# Shaping a minibinder for a BadM/Rrf2 regulator

The target is a BadM/Rrf2 family transcriptional regulator from the Bacteroidota/Chlorobiota group, possibly just one domain of it.

Target sequence: MLLSKSCVYGLRATLLLASYQNGGYTSIKDLSNKLDISFHFLTKILQQLTAAELLESMKGPKGGVRLSGESSDITLREVVIAIDGPDIFTECVLGLPGCGSEKPCPMHAMWAETRDDIEQMLQTTSLEDMSKEGMEQDLRITADGHFVWGEP

Starting binder, 89 residues: HLRAFLRLLDMIIDRLFRFYRKLVRNGIPQELIEAAMRALFMNLKNNVDNRGFHRRLRRRFRRLIRELFPDADHEEIFRRVGADEDDDQ

This is the structural model for those sequences.
């Protein structure tokens, strides 16, 4: 569909790791506590991200995971694809069988445009872009579309 | 990190709202627009486990529904989309 639960937590995990910015490893237990999800669920997500070479892992008491490179070099799109694969960007908004390929629903073309716009936004946005203090902590977008300051 | 993620969700929701407005402008039947709203609202609600986000998501969708269908029975549309579970307020 649009976002899987695994993808949600994969995005949260990578954004959290990007906020640390020091190249050190973060334990999986610490991540599971901060994200408030089970250790086993998180481990599966982290394995997918590691297999996609977005994370590096290290075993042992000081081990865990870290970003494989600079947070500016990892896009949100790469995280989504590592977890859900590229096919999520081709699915119909209603999930109808065969929609989009042979017998498109009336919304297909407009949904494809919206989906491509979302994908483009994810492709041009890095983990660093989302983690910057000015973009993350000082300005927020409300449900009404207005900007507000998120910190006193 | 959570604030960054919620900001990403807002960026996605903004694009979804433009999509719904485009559907109305192009004469898509209301029932199909509601089905698309339900699919995407429930996807976000079910996969993002945050009560504040759920309340904000519901409020945003309810406001959009009033904008898109000003002469309709909004409470019925809220129920069909899934934006009617407002026991919080």
């Amino acid at each position: 569909m649009l976002l899987s639960k695994s993808c949600v937590y994969g995005l949260r995990a990578t954004l959290l790791l990007a906020s640390y910015q020091n190249g050190g490893y973060t334990s999986i237990k610490d991540l599971s506590n901060k994200l408030d999800i089970s250790f086993h669920f998180l481990t599966k997500i982290l394995q997918q991200l590691t297999a996609a070479e977005l994370l590096e892992s290290m075993k042992g008491p000081k081990g865990g995971v870290r970003l494989s490179g600079e947070s500016s070099d990892i896009t949100l799109r790469e995280v989504v694809i590592a977890i859900d694969g590229p096919d999520i960007f081709t699915e119909c908004v209603l999930g109808l069988p065969g929609c989009g390929s042979e017998k498109p629903c009336p919304m297909h073309a407009m949904w494809a445009e919206t989906r491509d716009d979302i994908e483009q936004m994810l492709q041009t946005t890095s983990l660093e872009d989302m983690s910057k203090e000015g973009m993350e902590q000082d300005l927020r977008i409300t449900a009404d579309g207005h900007f507000v300051w998120g910190e006193p | 990190h959570l604030r960054a993620f919620l900001r990403l969700l807002d960026m996605i929701i903004d694009r979804l709202f433009r999509f719904y407005r485009k559907l109305v402008r192009n004469g898509i039947p209301q029932e199909l627009i509601e089905a698309a709203m339900r699919a995407l609202f429930m996807n976000l609600k079910n996969n993002v486990d945050n009560r504040g986000f759920h309340r904000r998501l519901r409020r945003r969708f309810r406001r959009l529904i009033r904008e898109l269908f000003p002469d309709a029975d909004h409470e019925e549309i809220f129920r069909r989309v899934g934006a009617d579970e407002d026991d919080d307020q």

The site is largely helical and hydrophobic. The binder's first helix runs across target L11, M121, I118, W111 and M110, forming salt bridges with target D117 and E113. Its second helix meets target M107 and the target's N-terminus.

All structures and binding effects described here are predicted by computation, not measured. Each variant is compared with the parent sequence, the best design so far, and only a superior variant replaces it.

## 1. First helix and following loop

Problem: What does M11W+I28Y do?

Solution: It is inferior by the score. Binder W11 trades target M130 for W149, Y28 loses target P106, and binder R15 loses its salt bridge to target D117. The bulky rings may disturb the fit.

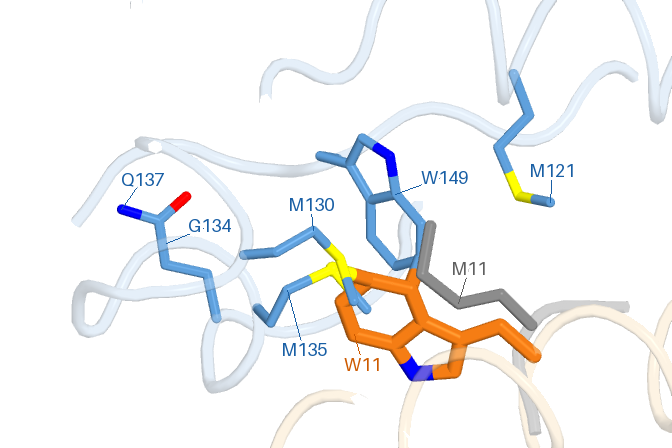
M11W near target M121, M130 and W149, with the old side chain gray, the new orange and target residues blue. Here and below, any dashes link polar atoms that lie close in one sampled model; only those that persist from model to model count as bonds in the text.

## 2. Positions 11 and 36

Problem: How does M11Q+A36G fare?

Solution: By the score, it is far inferior. Binder Q11 loses target M130, and G36 loses target M107. The binder shifts, taking its L8 off target L11 and M121. Reduced hydrophobic packing is a plausible cause.

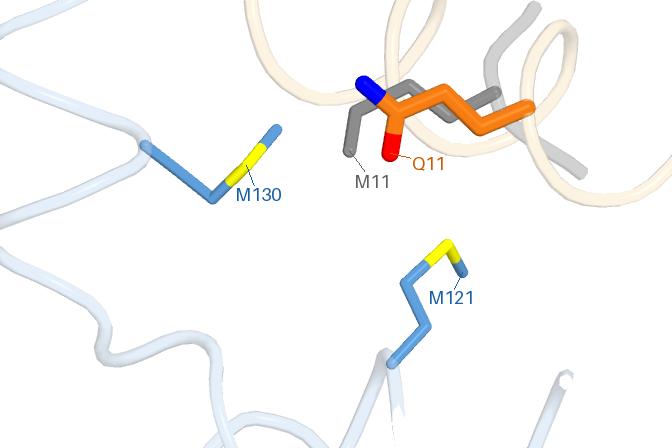
M11Q beside target M121 and M130.

## 3. Two arginines

Problem: Does R3K+R59F matter?

Solution: The variant ties with the parent sequence. Neither arginine has a stable target partner; afterward, binder K3 only grazes target G134, and F59 stays unengaged.

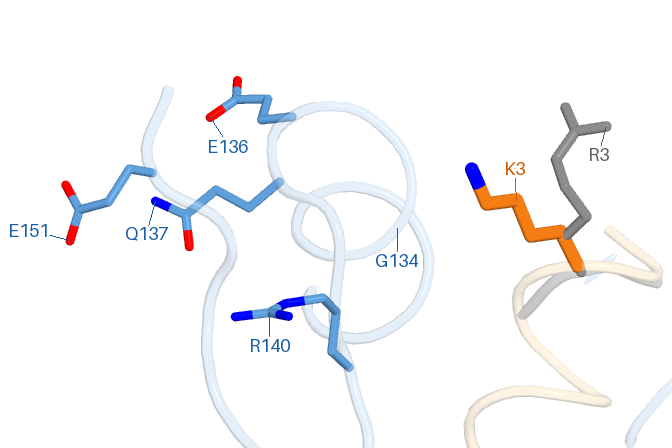
R3K near target G134 and E136.

## 4. Second-helix leucines

Problem: What follows from L40H+L44F?

Solution: The variant is superior by the score and becomes the parent sequence. Binder H40 keeps target W111 and adds target L2, while F44 rests against that same L2, which the old leucine only brushed. The rings may cover this hydrophobic patch better, though neither can be credited alone.

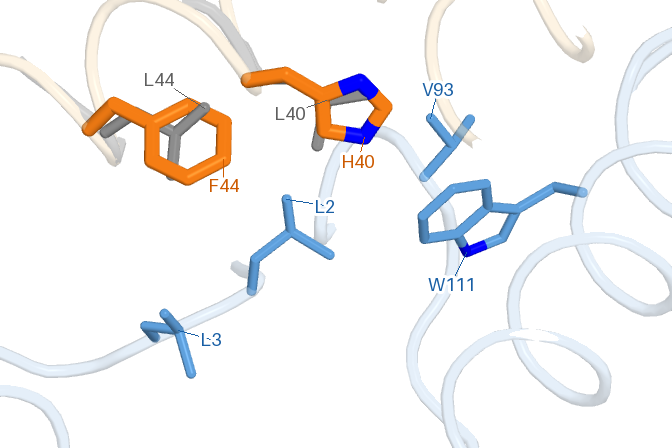
L40H+L44F with target L2, L3 and W111.

## 5. First-helix phenylalanines

Problem: How does F5W+F19I compare?

Solution: It scores as far inferior. Binder W5 retains target V8, L11 and R12, but I19 loses target V93. Other contacts rearrange, with binder K22 leaving target M110. Either site may need phenylalanine's shape.

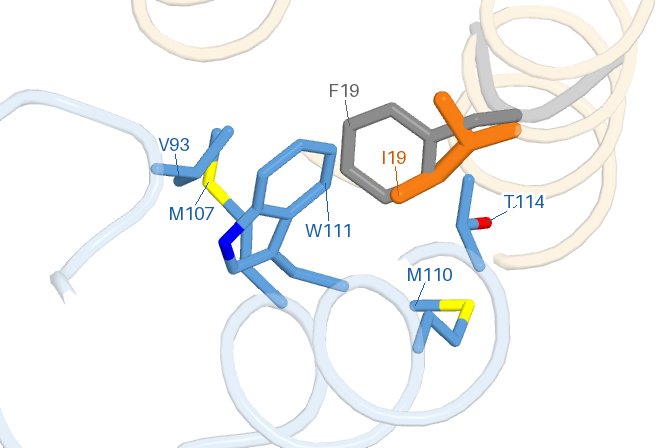
F19I among target V93, M110, W111 and T114.

## 6. Positions 1 and 22

Problem: What comes of H1D+K22R?

Solution: Superior by the score, this becomes the new parent sequence. Binder D1 replaces histidine's packing with a backbone-to-backbone hydrogen bond to target L15, which binder A4 now also touches. Binder R22 keeps lysine's contacts with target M110 and E113. Aspartate often stabilizes the start of a helix and may help seat this one.

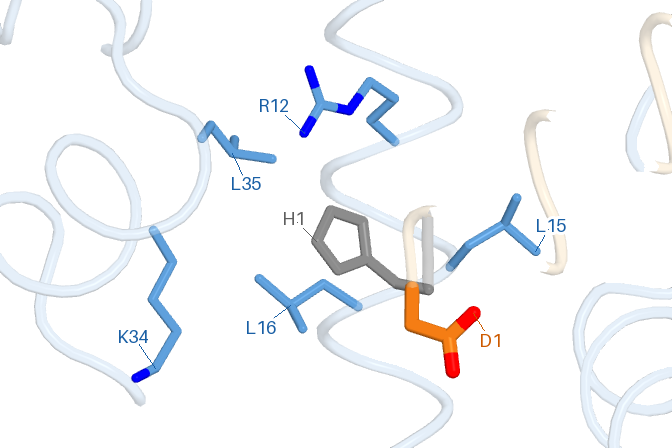
H1D near target R12, L15 and L16.

## 7. Positions 1 and 15

Problem: Where does D1H+R15I land?

Solution: The score marks it inferior. Binder H1 gives up the hydrogen bond to target L15. Binder I15 keeps arginine's packing and adds target F147, but cannot form a salt bridge with target D117. Either loss could matter.

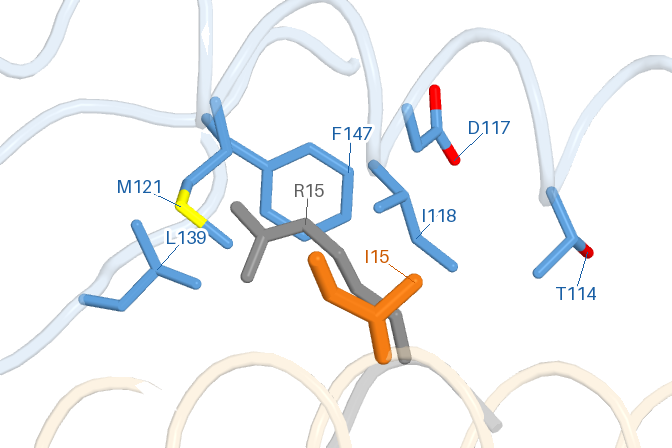
R15I with target D117, I118, M121 and F147.

## 8. Moving a charge

Problem: What about M11R+R15I?

Solution: The score is about level. Binder positions 15 and 18 lose their salt bridges to target D117, while R11 exchanges target M130 for bonds to target E133 and T125. Either these compensate, or the old bridges matter little.

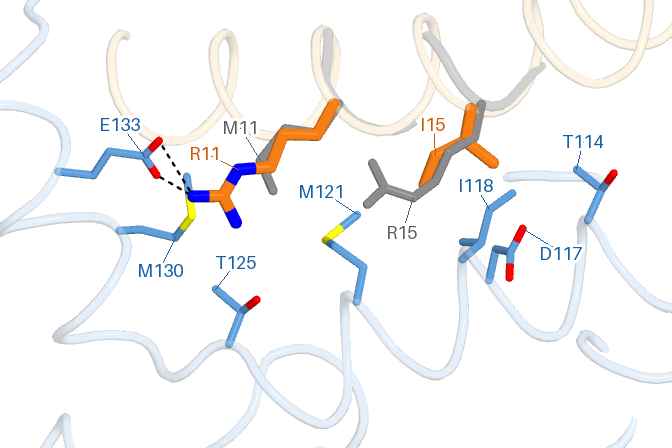
M11R+R15I near target D117, T125 and E133.

## 9. Positions 3 and 47

Problem: What is the effect of R3K+N47S?

Solution: It scores much like the parent sequence. Binder S47 loses packing against target S4 and K5 but preserves the hydrogen bond to target L3's backbone. Binder position 3 still has no lasting contact.

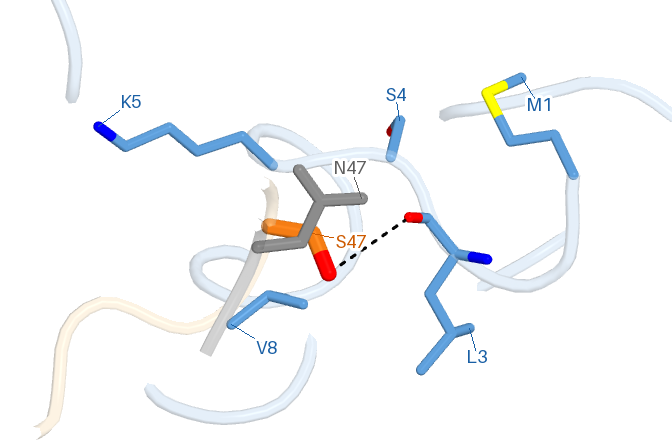
N47S beside target L3, S4 and K5.

## 10. Positions 12 and 44

Problem: How does I12E+F44L perform?

Solution: It is far inferior by the score, and the binder cannot be placed reliably. In the parent sequence, I12 meets target I118 and F44 meets target L2. Burying a charge at position 12 is probably costly, although removing the ring may contribute.

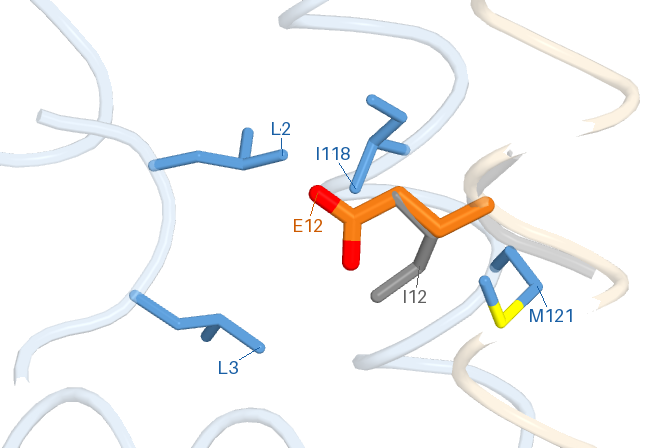
I12E overlaid on the parent's pose, near target L3, I118 and M121.

## 11. Along the second helix

Problem: What happens with A36L+N46S?

Solution: The result is inferior by the score. Binder L36 fits closer against target V93 and L94, but H40 loses target W111. Binder position 46 still just skims target K5. Leucine's bulk may nudge the helix aside.

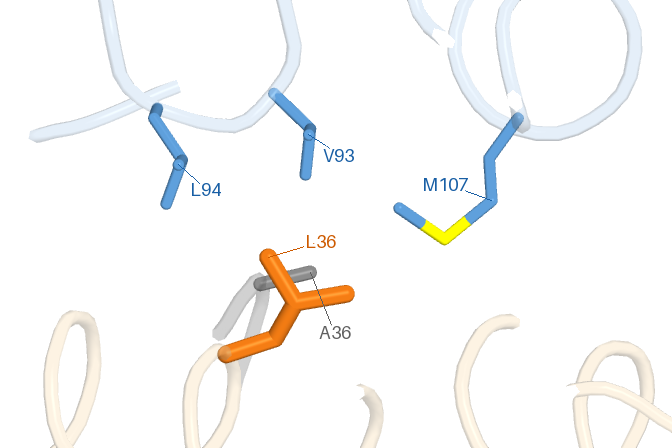
A36L with target V93, L94 and M107.

## 12. Positions 9 and 49

Problem: How does L9F+D49A rank?

Solution: By the score, it is inferior. Binder F9 loses a faint contact with target L3, while position 49 still brushes target Y9. These contacts do not explain the decline.

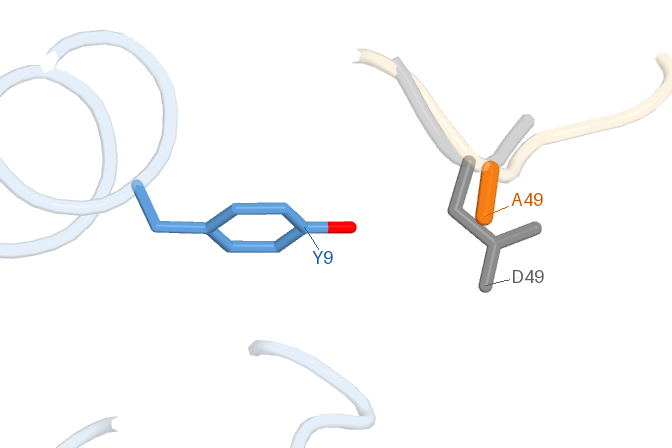
D49A beside target Y9.

## 13. First-helix aliphatic residues

Problem: What does I12L+L23A change?

Solution: The score hardly moves. Binder L12 keeps target I118 and adds target L3 and M121, while A23 largely withdraws from target M107 and M110. Gain and loss may cancel.

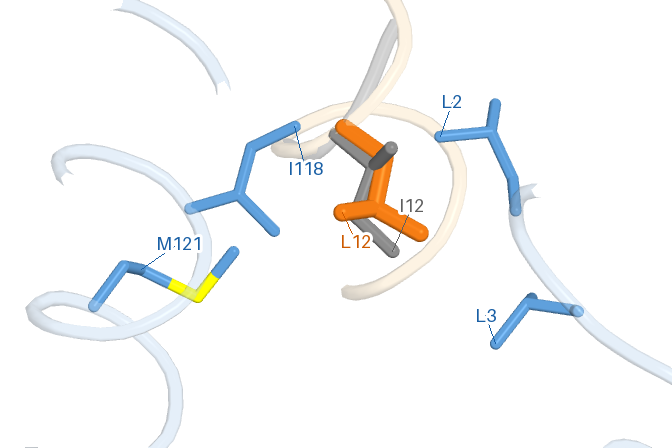
I12L among target L3, I118 and M121.

## 14. Neighboring alanines

Problem: How does A35E+A36V turn out?

Solution: It roughly matches the parent sequence. Binder V36 firms up light contacts with target V93 and M107 without evident benefit, and position 35 still only grazes target L94.

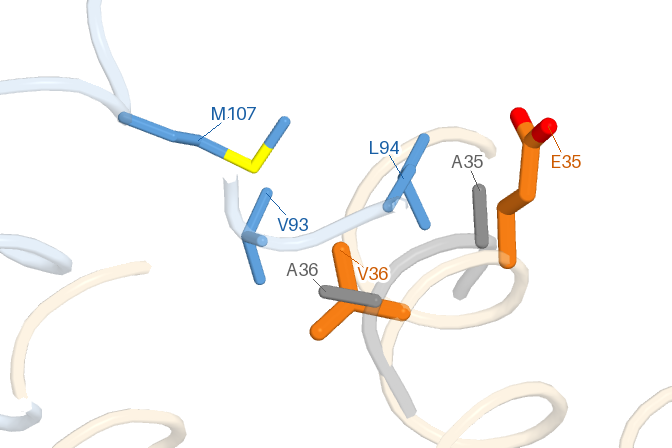
A35E+A36V near target V93, L94 and M107.

## 15. Revisiting positions 3 and 47

Problem: Does R3V+N47S make a difference?

Solution: Essentially none, by the score. Binder V3 now brushes target L139, F147 and W149. This time S47 loses the hydrogen bond to target L3, while binder N43 gains one to target L2's backbone.

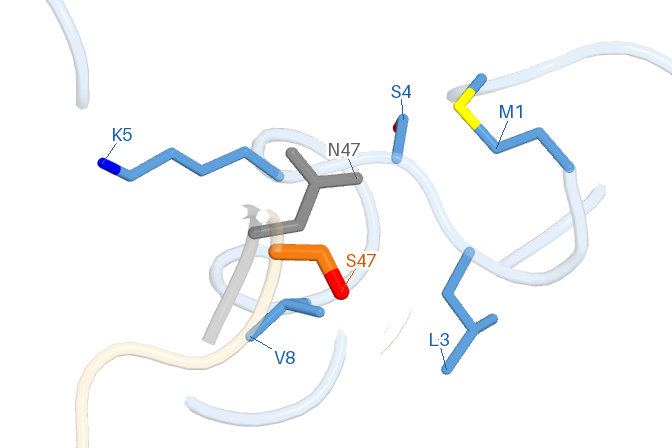
N47S with target L3, S4, K5 and V8.

## 16. Positions 9 and 15

Problem: What results from L9F+R15K?

Solution: This variant is inferior by the score. Binder K15 preserves arginine's contacts, but F9 leaves target L3 and binder F5 leaves target L11. Both variants containing L9F decline, making it the likelier cause.

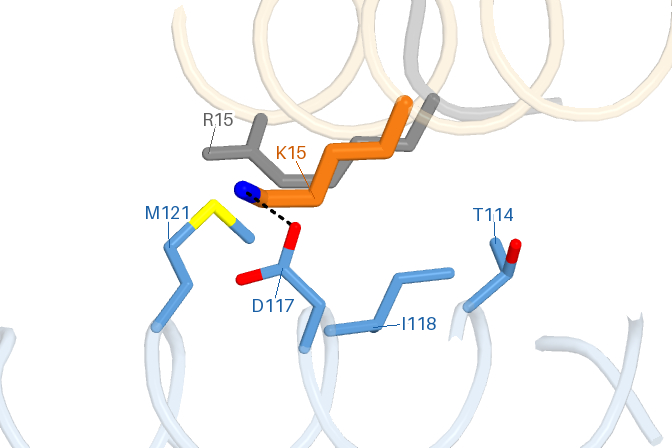
R15K near target D117, I118 and M121.

## 17. Late in the first helix

Problem: How does R22Y+L23I do?

Solution: It is about even by the score. Binder Y22 replaces the salt bridge to target E113 with a hydrogen bond and packing, and I23 retains target M107 and M110.

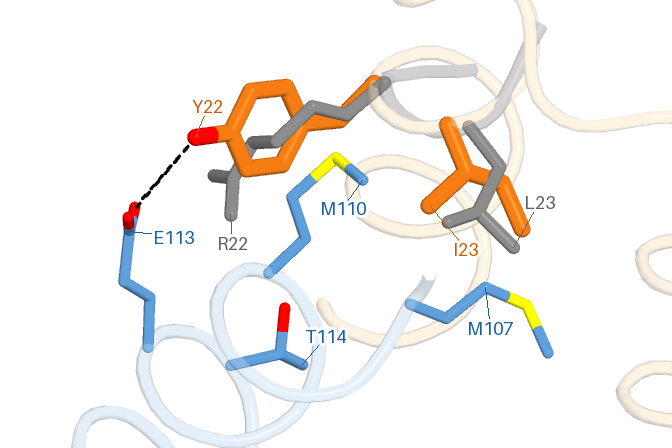
R22Y+L23I beside target M107, M110 and E113.

## 18. Second and third helices

Problem: Where does N43S+R56N stand?

Solution: The score is essentially unchanged. Binder S43 keeps target L2 but loses the hydrogen bond to target L3. Binder position 56, previously unengaged, reaches target I141.

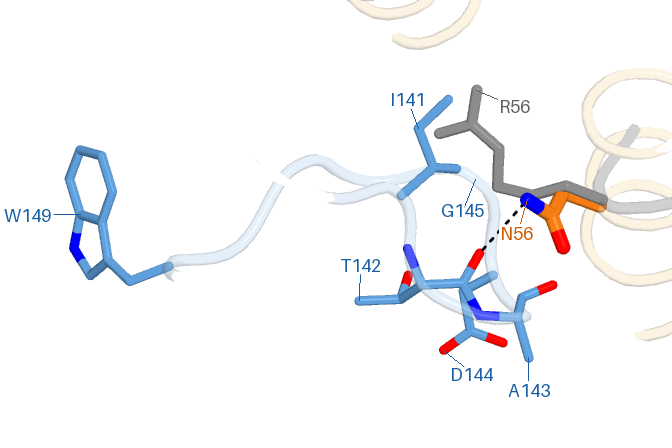
R56N near target I141 and W149.

## What this target wants

The best design is variant 6, which carries H1D+K22R+L40H+L44F. It is far superior to the start by the score, with a confidently predicted interface.

Final sequence: DLRAFLRLLDMIIDRLFRFYRRLVRNGIPQELIEAAMRAHFMNFKNNVDNRGFHRRLRRRFRRLIRELFPDADHEEIFRRVGADEDDDQ

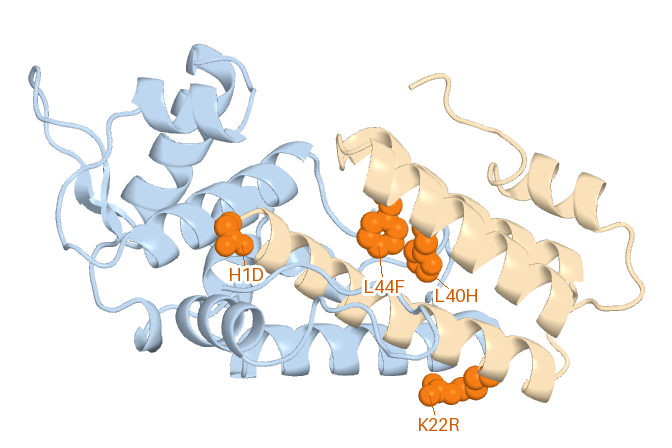
The final complex, with the target pale blue, the binder pale orange and side chains changed from the start as orange spheres.

The predictions favor a hydrophobic first-helix face: binder F5 against target V8 and L11, binder L8 and I12 by target M121 and I118, and binder F19 against target V93, M110 and W111. On the second helix, they favor the rings of binder H40 and F44 together around target L2.

At the polar edges, they favor binder D1, whose backbone bonds to target L15, together with R22 near target E113. Individual polar contacts at binder positions 22, 43 and 47 appear negotiable.

The predictions argue against a charge at binder position 12, replacing both F5 and F19, phenylalanine at 9, tryptophan or glutamine at 11, and glycine or leucine at 36. Because every mutation arrives with a partner, these position-specific lessons remain inferences.